# Side-chain swaps in a minibinder against a Vibrionaceae diphosphokinase

The surface this binder covers is built largely from loops, with contributions from helices and strands. It offers a nonpolar patch rich in phenylalanine and a cluster of acidic side chains flanked by arginines. It belongs to 2-amino-4-hydroxy-6-hydroxymethyldihydropteridine diphosphokinase from Vibrionaceae, an enzyme of folate synthesis.

Target sequence: MTQVLVSVGSNIEREHHISEGIAALRELDPQCRCSRIFEAVPVGFEGPNFYNLVVELHTELSLEGIMAALREIESRWGRERDAIKFRDRTLDIDLLTYGELSQPEGPTLPRNDVYKFAFTLWPLAELCPDQIIPGDDKTYQEAWDAFSEEQPLWPVTDFSL

Starting binder, 63 residues: KSKPMTEEDIEELLELLEDVYDRFVAAGNPDDEFAIEREMNKIADGFQSYKAFYMVRYFVKSR

This is the structural model for those sequences.
């Protein structure tokens, strides 16, 4: 079994799409763990705020296998494939880590989101505070404690899975 | 430290991302999403805004 960390986000019918995305991830691993859900301001456009969370799951699938599975789940709810879009998203699912794999491409792992976005790093620090980030010397909690950029983000208190 | 992106910054970034995508298409590799995203992220890094990285993510997923 390989640990996989996955980001999930939505700003269109976000309670519905988040719930459906998590249900699909539980088909891959019924024992998956979810962070709290966070509300985030859209980046690069005007629109409804996002709900974002991170999910830990364990899989026997290969890297290619889990990427295909995540792409299939995302595609169920109308993935946008248009060149000029910073638009609302029904369901975004991205692979953040695959086990301890650290590689510069094919894909880049850990995904840059781990270091770039509060809506990814805060949930990671909540789920796996003492775990060392693959290829790094810091834990997720240490990275979060050092995260100094202000990005608007807060926990959601009126919706749970 | 992340600075706001102006409308001009957004337009410039989109043009640069289109140029990257067009080069991959011309080379016969339009579906090499990971390599495309990696090249686009190098461009986004020059904008000193986390928003630029987010725009790359959406650009790639829209293709």
């Amino acid at each position: 079994m390989t640990q996989v960390l996955v980001s999930v986000g939505s700003n269109i019918e976000r309670e519905h799409h988040i719930s459906e995305g998590i249900a699909a991830l539980r088909e891959l691993d019924p024992q998956c763990r979810c962070s709290r859900i966070f509300e985030a301001v859209p980046v690069g456009f005007e629109g409804p705020n996002f709900y974002n969370l991170v999910v830990e799951l364990h899989t026997e699938l290969s890297l290619e296998g889990i990427m295909a599975a995540l792409r299939e789940i995302e595609s169920r709810w109308g993935r946008e494939r248009d060149a000029i879009k910073f638009r609302d998203r029904t369901l975004d699912i991205d692979l953040l880590t695959y086990g301890e794999l650290s590689q510069p491409e094919g894909p880049t792992l850990p995904r840059n989101d781990v270091y770039k976005f509060a809506f990814t790093l805060w949930p990671l620090a909540e789920l796996c505070p003492d775990q060392i980030i693959p290829g790094d010397d810091k834990t997720y909690q240490e990275a979060w404690d050092a995260f100094s950029e202000e990005q608007p983000l807060w926990p959601v208190t009126d919706f749970s899975l | 430290k992340s600075k706001p992106m102006t409308e001009e910054d957004i337009e410039e970034l989109l043009e640069l991302l289109e140029d990257v995508y067009d080069r991959f298409v011309a080379a016969g590799n339009p579906d090499d999403e990971f390599a495309i995203e990696r090249e686009m992220n190098k461009i986004a890094d020059g904008f000193q805004s986390y928003k630029a990285f987010y725009m790359v993510r959406y650009f790639v997923k829209s293709r």

The binder meets the target mainly through its second and third helices. Each variant is compared with the parent sequence, meaning the best design so far. Every structure, and every gain, loss or tie, is a computed estimate rather than a measurement.

## E18I and K61W

Adding E18I and K61W to the binder is predicted to make binding far weaker. In the parent sequence, K61 on helix 3 forms salt bridges with target E74, D92 and D94 and hydrogen-bonds to the backbone of I93, while binder E18 on helix 1 only grazes target A83. The variant cannot be placed reliably. Losing the lysine's charge is the likelier cause, though the swaps are not separated here.

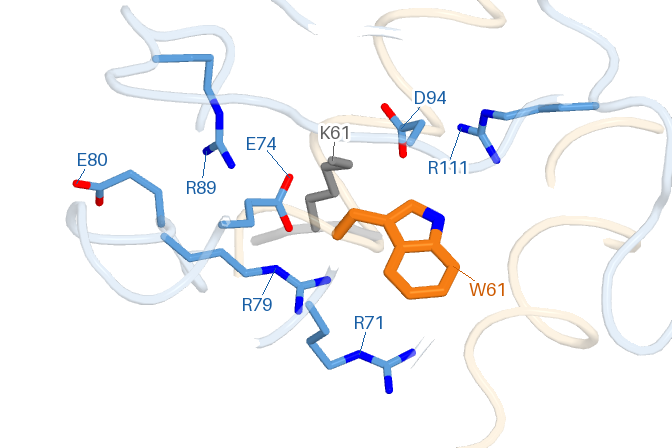
K61W overlaid on the earlier pose near target E74, R89 and D94, with the old side chain gray, the new one orange and target residues blue. These views use one predicted model apiece and draw its polar contacts as dashes; the text goes by what most predictions agree on, which may be fewer bonds.

## S2Y

Against the parent sequence, S2Y is predicted to leave a far poorer binder. S2, in the binder's opening loop, hydrogen-bonds to target E149. Tyrosine carries its hydroxyl much farther from the backbone and may not fit, but there is no trustworthy model of the complex to confirm this.

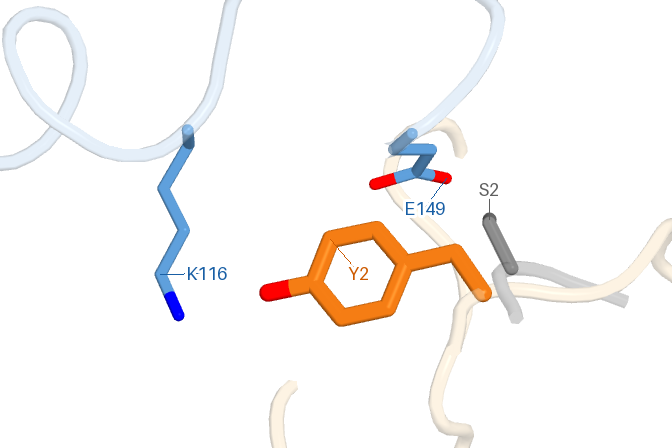
S2Y overlaid on the earlier pose, beside target K116 and E149.

## F53Q and R57F

Predicted affinity after F53Q and R57F stands far below that of the parent sequence. On helix 3, F53 rests against target K116, and R57 pairs with target D92, D94 and D113. The swaps remove a ring at one site and a charge at the other. Either could matter, and the variant's placement is uncertain.

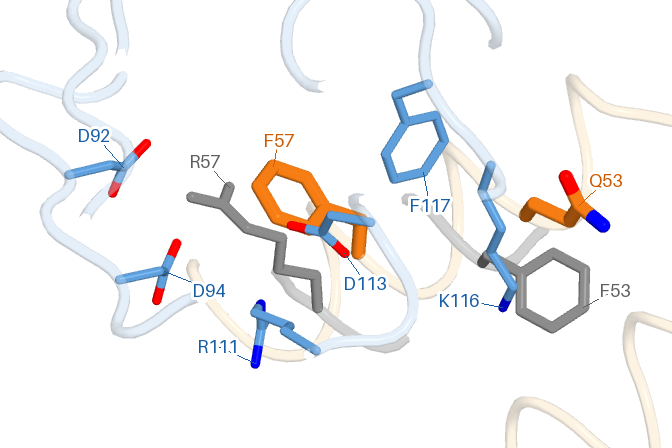
F53Q and R57F with target D92, D94, D113 and K116.

## Y50E

The Y50E variant is expected to bind far less strongly. Y50 on helix 3 lies against target V43, F117, E149 and Q151. No dependable pose emerges, but glutamate plausibly costs the ring's packing while bringing negative charge near target E149.

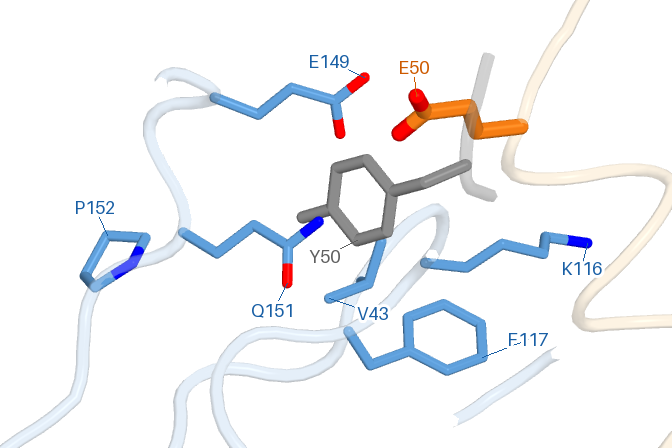
Y50E among target V43, F117, E149 and Q151.

## E37Y and Y58Q

Adding E37Y and Y58Q should, by prediction, weaken binding greatly. E37 on helix 2 forms a salt bridge with target R111, and Y58 on helix 3 nestles against target F45, F86 and R89. Both interactions are probably disrupted, although the new contacts are unresolved and neither swap can be singled out.

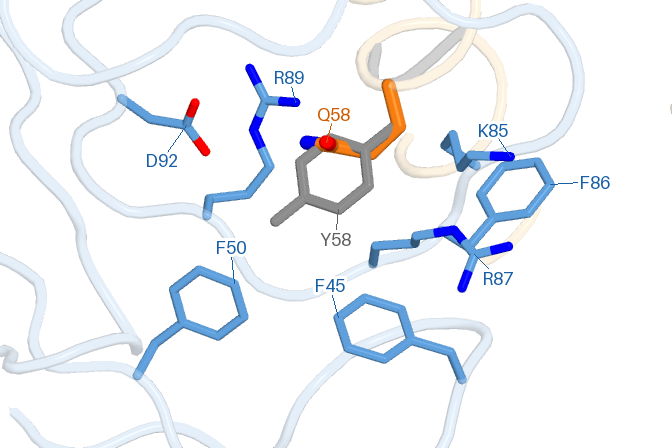
Y58Q overlaid on the earlier pose, near target F45, F86 and R89.

## K61Q

Against the parent sequence, K61Q is predicted to give a much poorer binder. Glutamine can donate hydrogen bonds but cannot replace lysine's salt bridges to target E74, D92 and D94. Its position is uncertain, yet this lone swap suggests that the site needs positive charge, consistent with the variant carrying K61W.

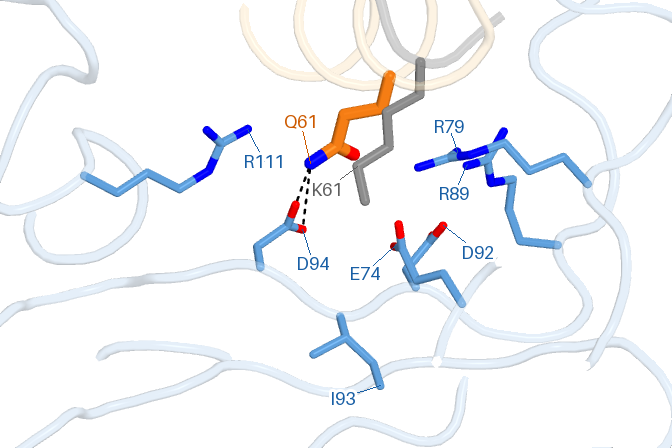
K61Q with target E74, D92, I93 and D94.

## E37D

Computed affinity after E37D falls below that of the parent sequence. Aspartate keeps the charge but is one methylene shorter, so it may struggle to reach target R111. Without a reliable pose, that remains an inference.

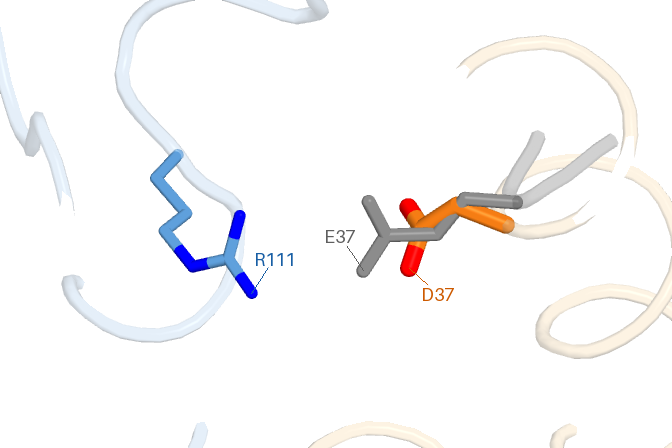
E37D beside target R111.

## E18N and M55Q

The variant with E18N and M55Q is predicted to bind far less strongly. Binder E18 hardly meets the target, whereas M55 on helix 3 leans on target F86. A polar amide would suit that ring poorly, making M55Q the likelier cause, but the swaps are paired and the bound arrangement is unclear.

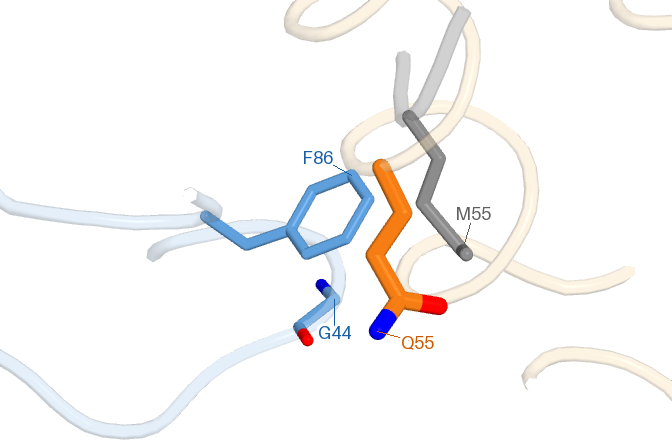
M55Q overlaid on the earlier pose, near target G44 and F86.

## Y50W

Adding Y50W to the binder is expected to make binding tighter. Tryptophan touches the same target residues as tyrosine, V43, F117, E149 and Q151, and its larger ring system may cover them more fully. Elsewhere, binder K61 gains a backbone hydrogen bond to target R89. Y50W is carried forward into the parent sequence.

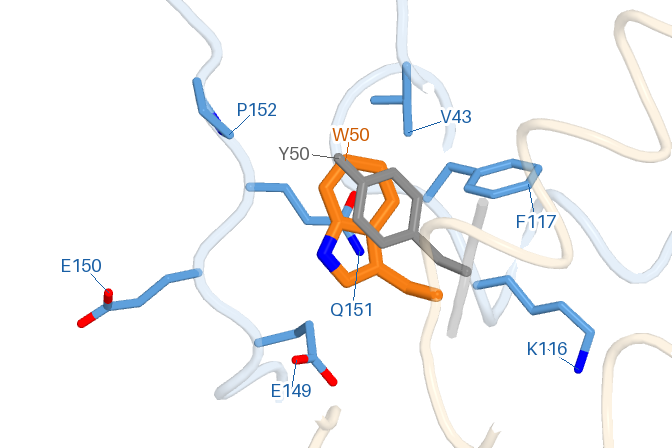
Y50W among target V43, F117, E149 and Q151.

## R57K

Against the new parent sequence, R57K is predicted to yield a better binder. Arginine here forms salt bridges with target D94 and D113 while sitting near the positive target R111, and lysine does the same. The contacts therefore do not explain the gain, though lysine's compact charged tip might fit more easily. R57K is kept.

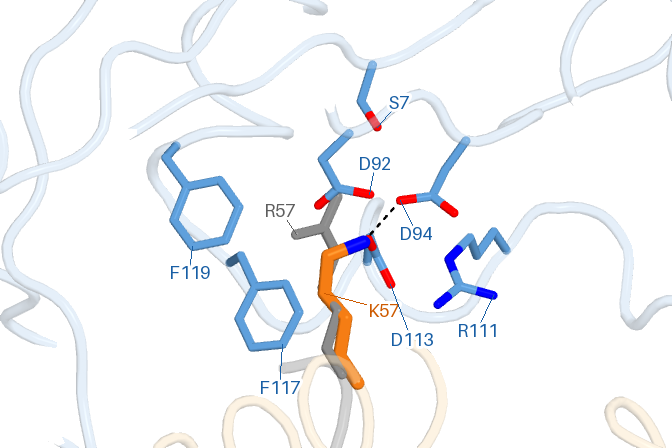
R57K with target D94, R111 and D113.

## M55I and R63L

Modelled affinity after M55I and R63L stands above that of the parent sequence. Binder M55 at this stage contacts target G44, while isoleucine meets both G44 and F86, perhaps because its branched shape fits between those loops. Position 63, at the binder's end, makes no lasting contact before or after. The contacts point toward M55I without isolating it, and both swaps are carried forward.

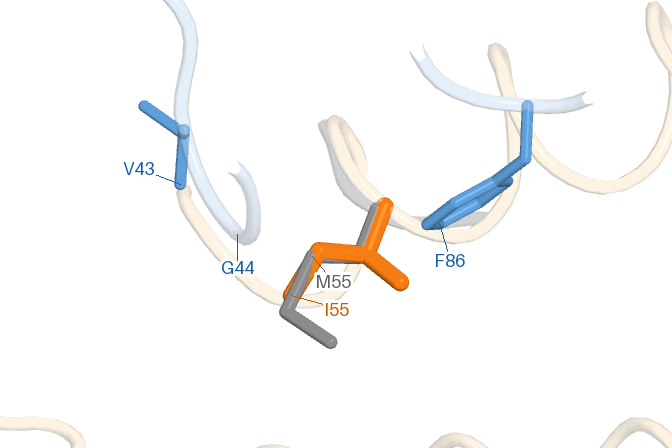
M55I near target V43, G44 and F86.

## F53E

The F53E variant is expected to bind much less strongly. Glutamate still touches target K116 and F117, and binder K57 even gains packing against target D113, F117 and F119, while binder R38 loses its packing on target E105. These shifts hardly explain so large a drop. Possibly the site needs a broad nonpolar face, and partly burying a carboxylate is costly even beside a lysine.

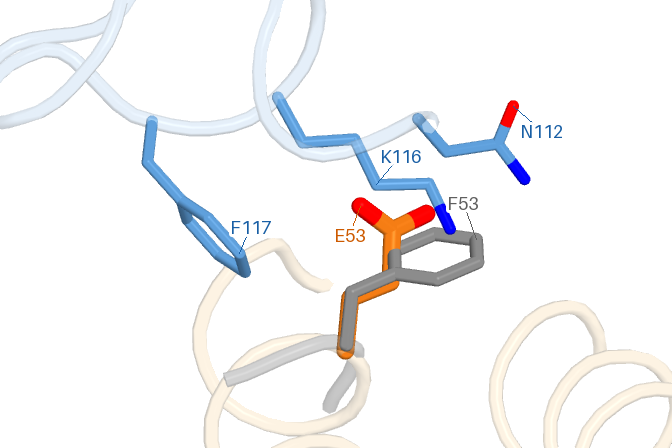
F53E with target N112, K116 and F117.

## K57A

Adding K57A is predicted to make binding far weaker. Alanine gives up the salt bridges to target D94 and D113 and only brushes R111. Binder Y58 and S62 gain hydrogen bonds to the target loop bearing R87 and R89, but Y58 loses target F50, and binder K61 loses packing on target D92 and its backbone bond to R89. The new bonds apparently cannot make up for leaving the acids without this partner.

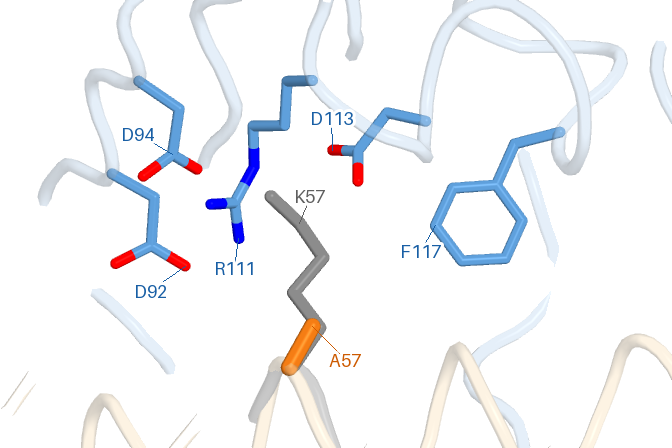
K57A with target D94, R111 and D113.

## L14V

Against the parent sequence, L14V is predicted to leave binding about unchanged. Both side chains reach target F86 from helix 1, so a smaller nonpolar group seems sufficient. The parent sequence retains leucine.

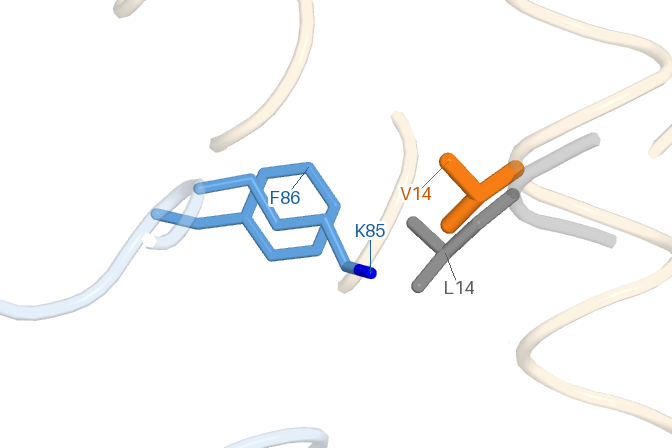
L14V beside target K85 and F86.

## S62A

Computed affinity after S62A stands roughly level with that of the parent sequence. S62, at the end of helix 3, only skims target K85 and R89, and alanine makes no consistent contact. The backbone hydrogen bond from binder K61 to target R89 also disappears, suggesting that it contributes little. The swap is not kept.

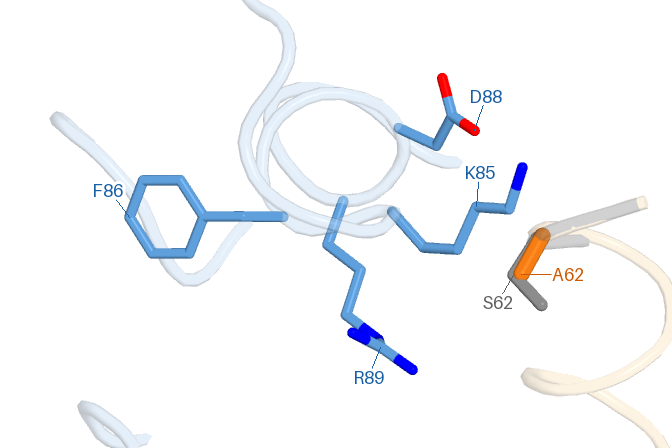
S62A near target K85 and R89.

## E15G and N41E

The variant with E15G and N41E is expected to bind about as strongly as the parent sequence. Position 15 on helix 1 has no stable target partner either way. On helix 2, E41 turns a glancing contact with target N112 into a hydrogen bond. That bond may be worth little in competition with water, or glycine's cost to the helix may offset it. Neither swap is kept.

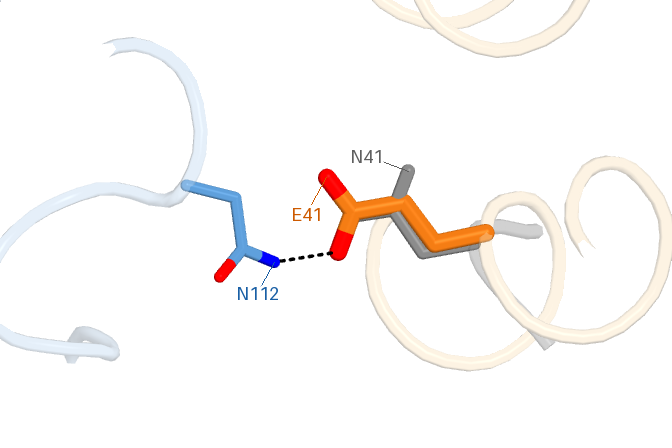
N41E beside target N112.

## K1I and K57Q

Adding K1I and K57Q is predicted to weaken binding sharply. Binder position 1 loses only a faint contact with target E149. Q57 still reaches target D94 and D113, but with neutral hydrogen bonds in place of salt bridges. Binder S62 gains a hydrogen bond to target R89, while binder Y54 and K61 lose packing on target P42 and R89, respectively. Given K57A, the missing charge at 57 is the likely cause, although K1I may contribute.

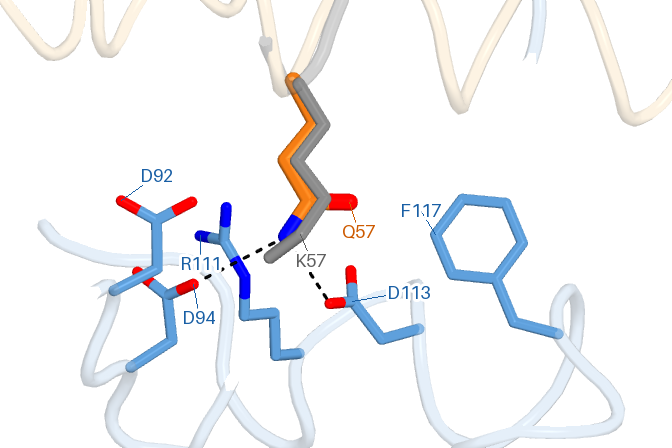
K57Q with target D94, R111 and D113.

## Y54I

Against the parent sequence, Y54I is predicted to leave a poorer binder. Y54 on helix 3 spans target P42, V43, F117 and F119. Isoleucine keeps all but P42, and binder W50 loses touch with target F117. A shorter, branched side chain seems to fill this patch less well than a flat ring.

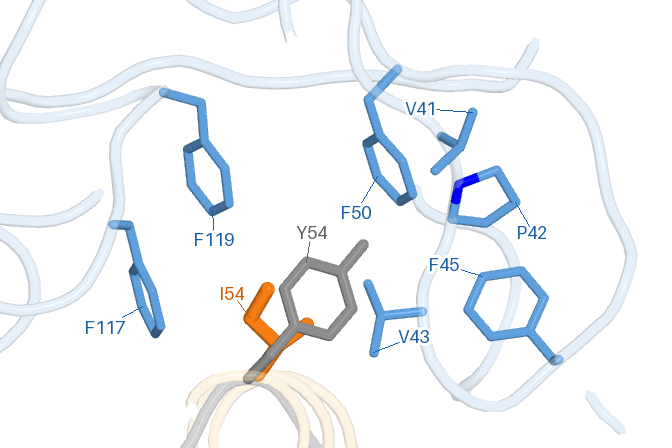
Y54I among target P42, V43, F117 and F119.

## W50Y

The W50Y variant is expected to bind less strongly. Tyrosine retains the contacts with target V43, F117, E149 and Q151, but binder Y58 loses target F50 and binder K61 loses its backbone bond to target R89. This mirrors Y50W and supports a preference for the larger ring, so tryptophan stays.

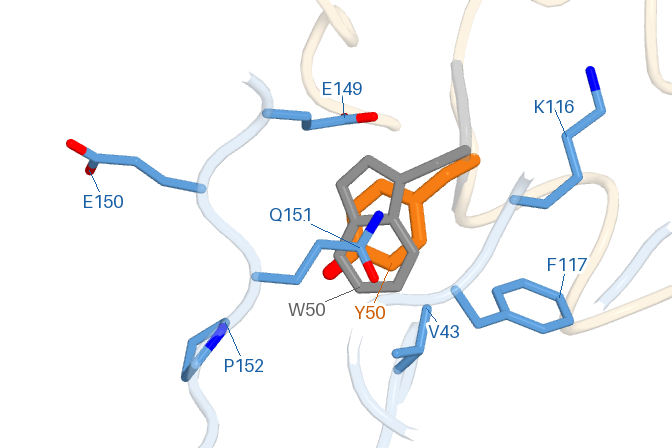
W50Y among target V43, F117, E149 and Q151.

## The best design and what the target favors

The best design carries Y50W, M55I, R57K and R63L. It is predicted to bind far better than the start, and its interface is modelled with confidence.

Final sequence: KSKPMTEEDIEELLELLEDVYDRFVAAGNPDDEFAIEREMNKIADGFQSWKAFYIVKYFVKSL

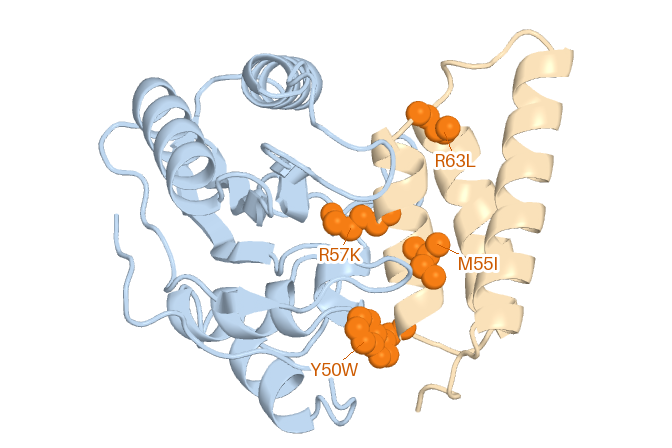
The final complex, with the target pale blue, the binder pale orange and side chains that differ from the start as orange spheres.

The predictions favor a third helix that combines nonpolar packing with well-placed positive charge. Tryptophan at binder position 50, phenylalanine at 53 and tyrosine at 54 cover the surface around target V43, K116 and F117. Isoleucine at 55 and tyrosine at 58 appear to extend that packing, though both positions are changed only in paired swaps. Lysines at 57 and 61 answer the acidic cluster around target D94.

Beyond that helix, the predictions favor glutamate over aspartate at binder position 37, facing target R111, and serine over tyrosine at 2. Binder E33, F34 and R38 also contact the target but are untested, while 14 and 62 tolerate slightly smaller side chains. The changes to avoid are neutralizing 57 or 61, placing an acid at 50 or 53, shrinking the aromatic side chains at 50 or 54, and probably making 55 polar.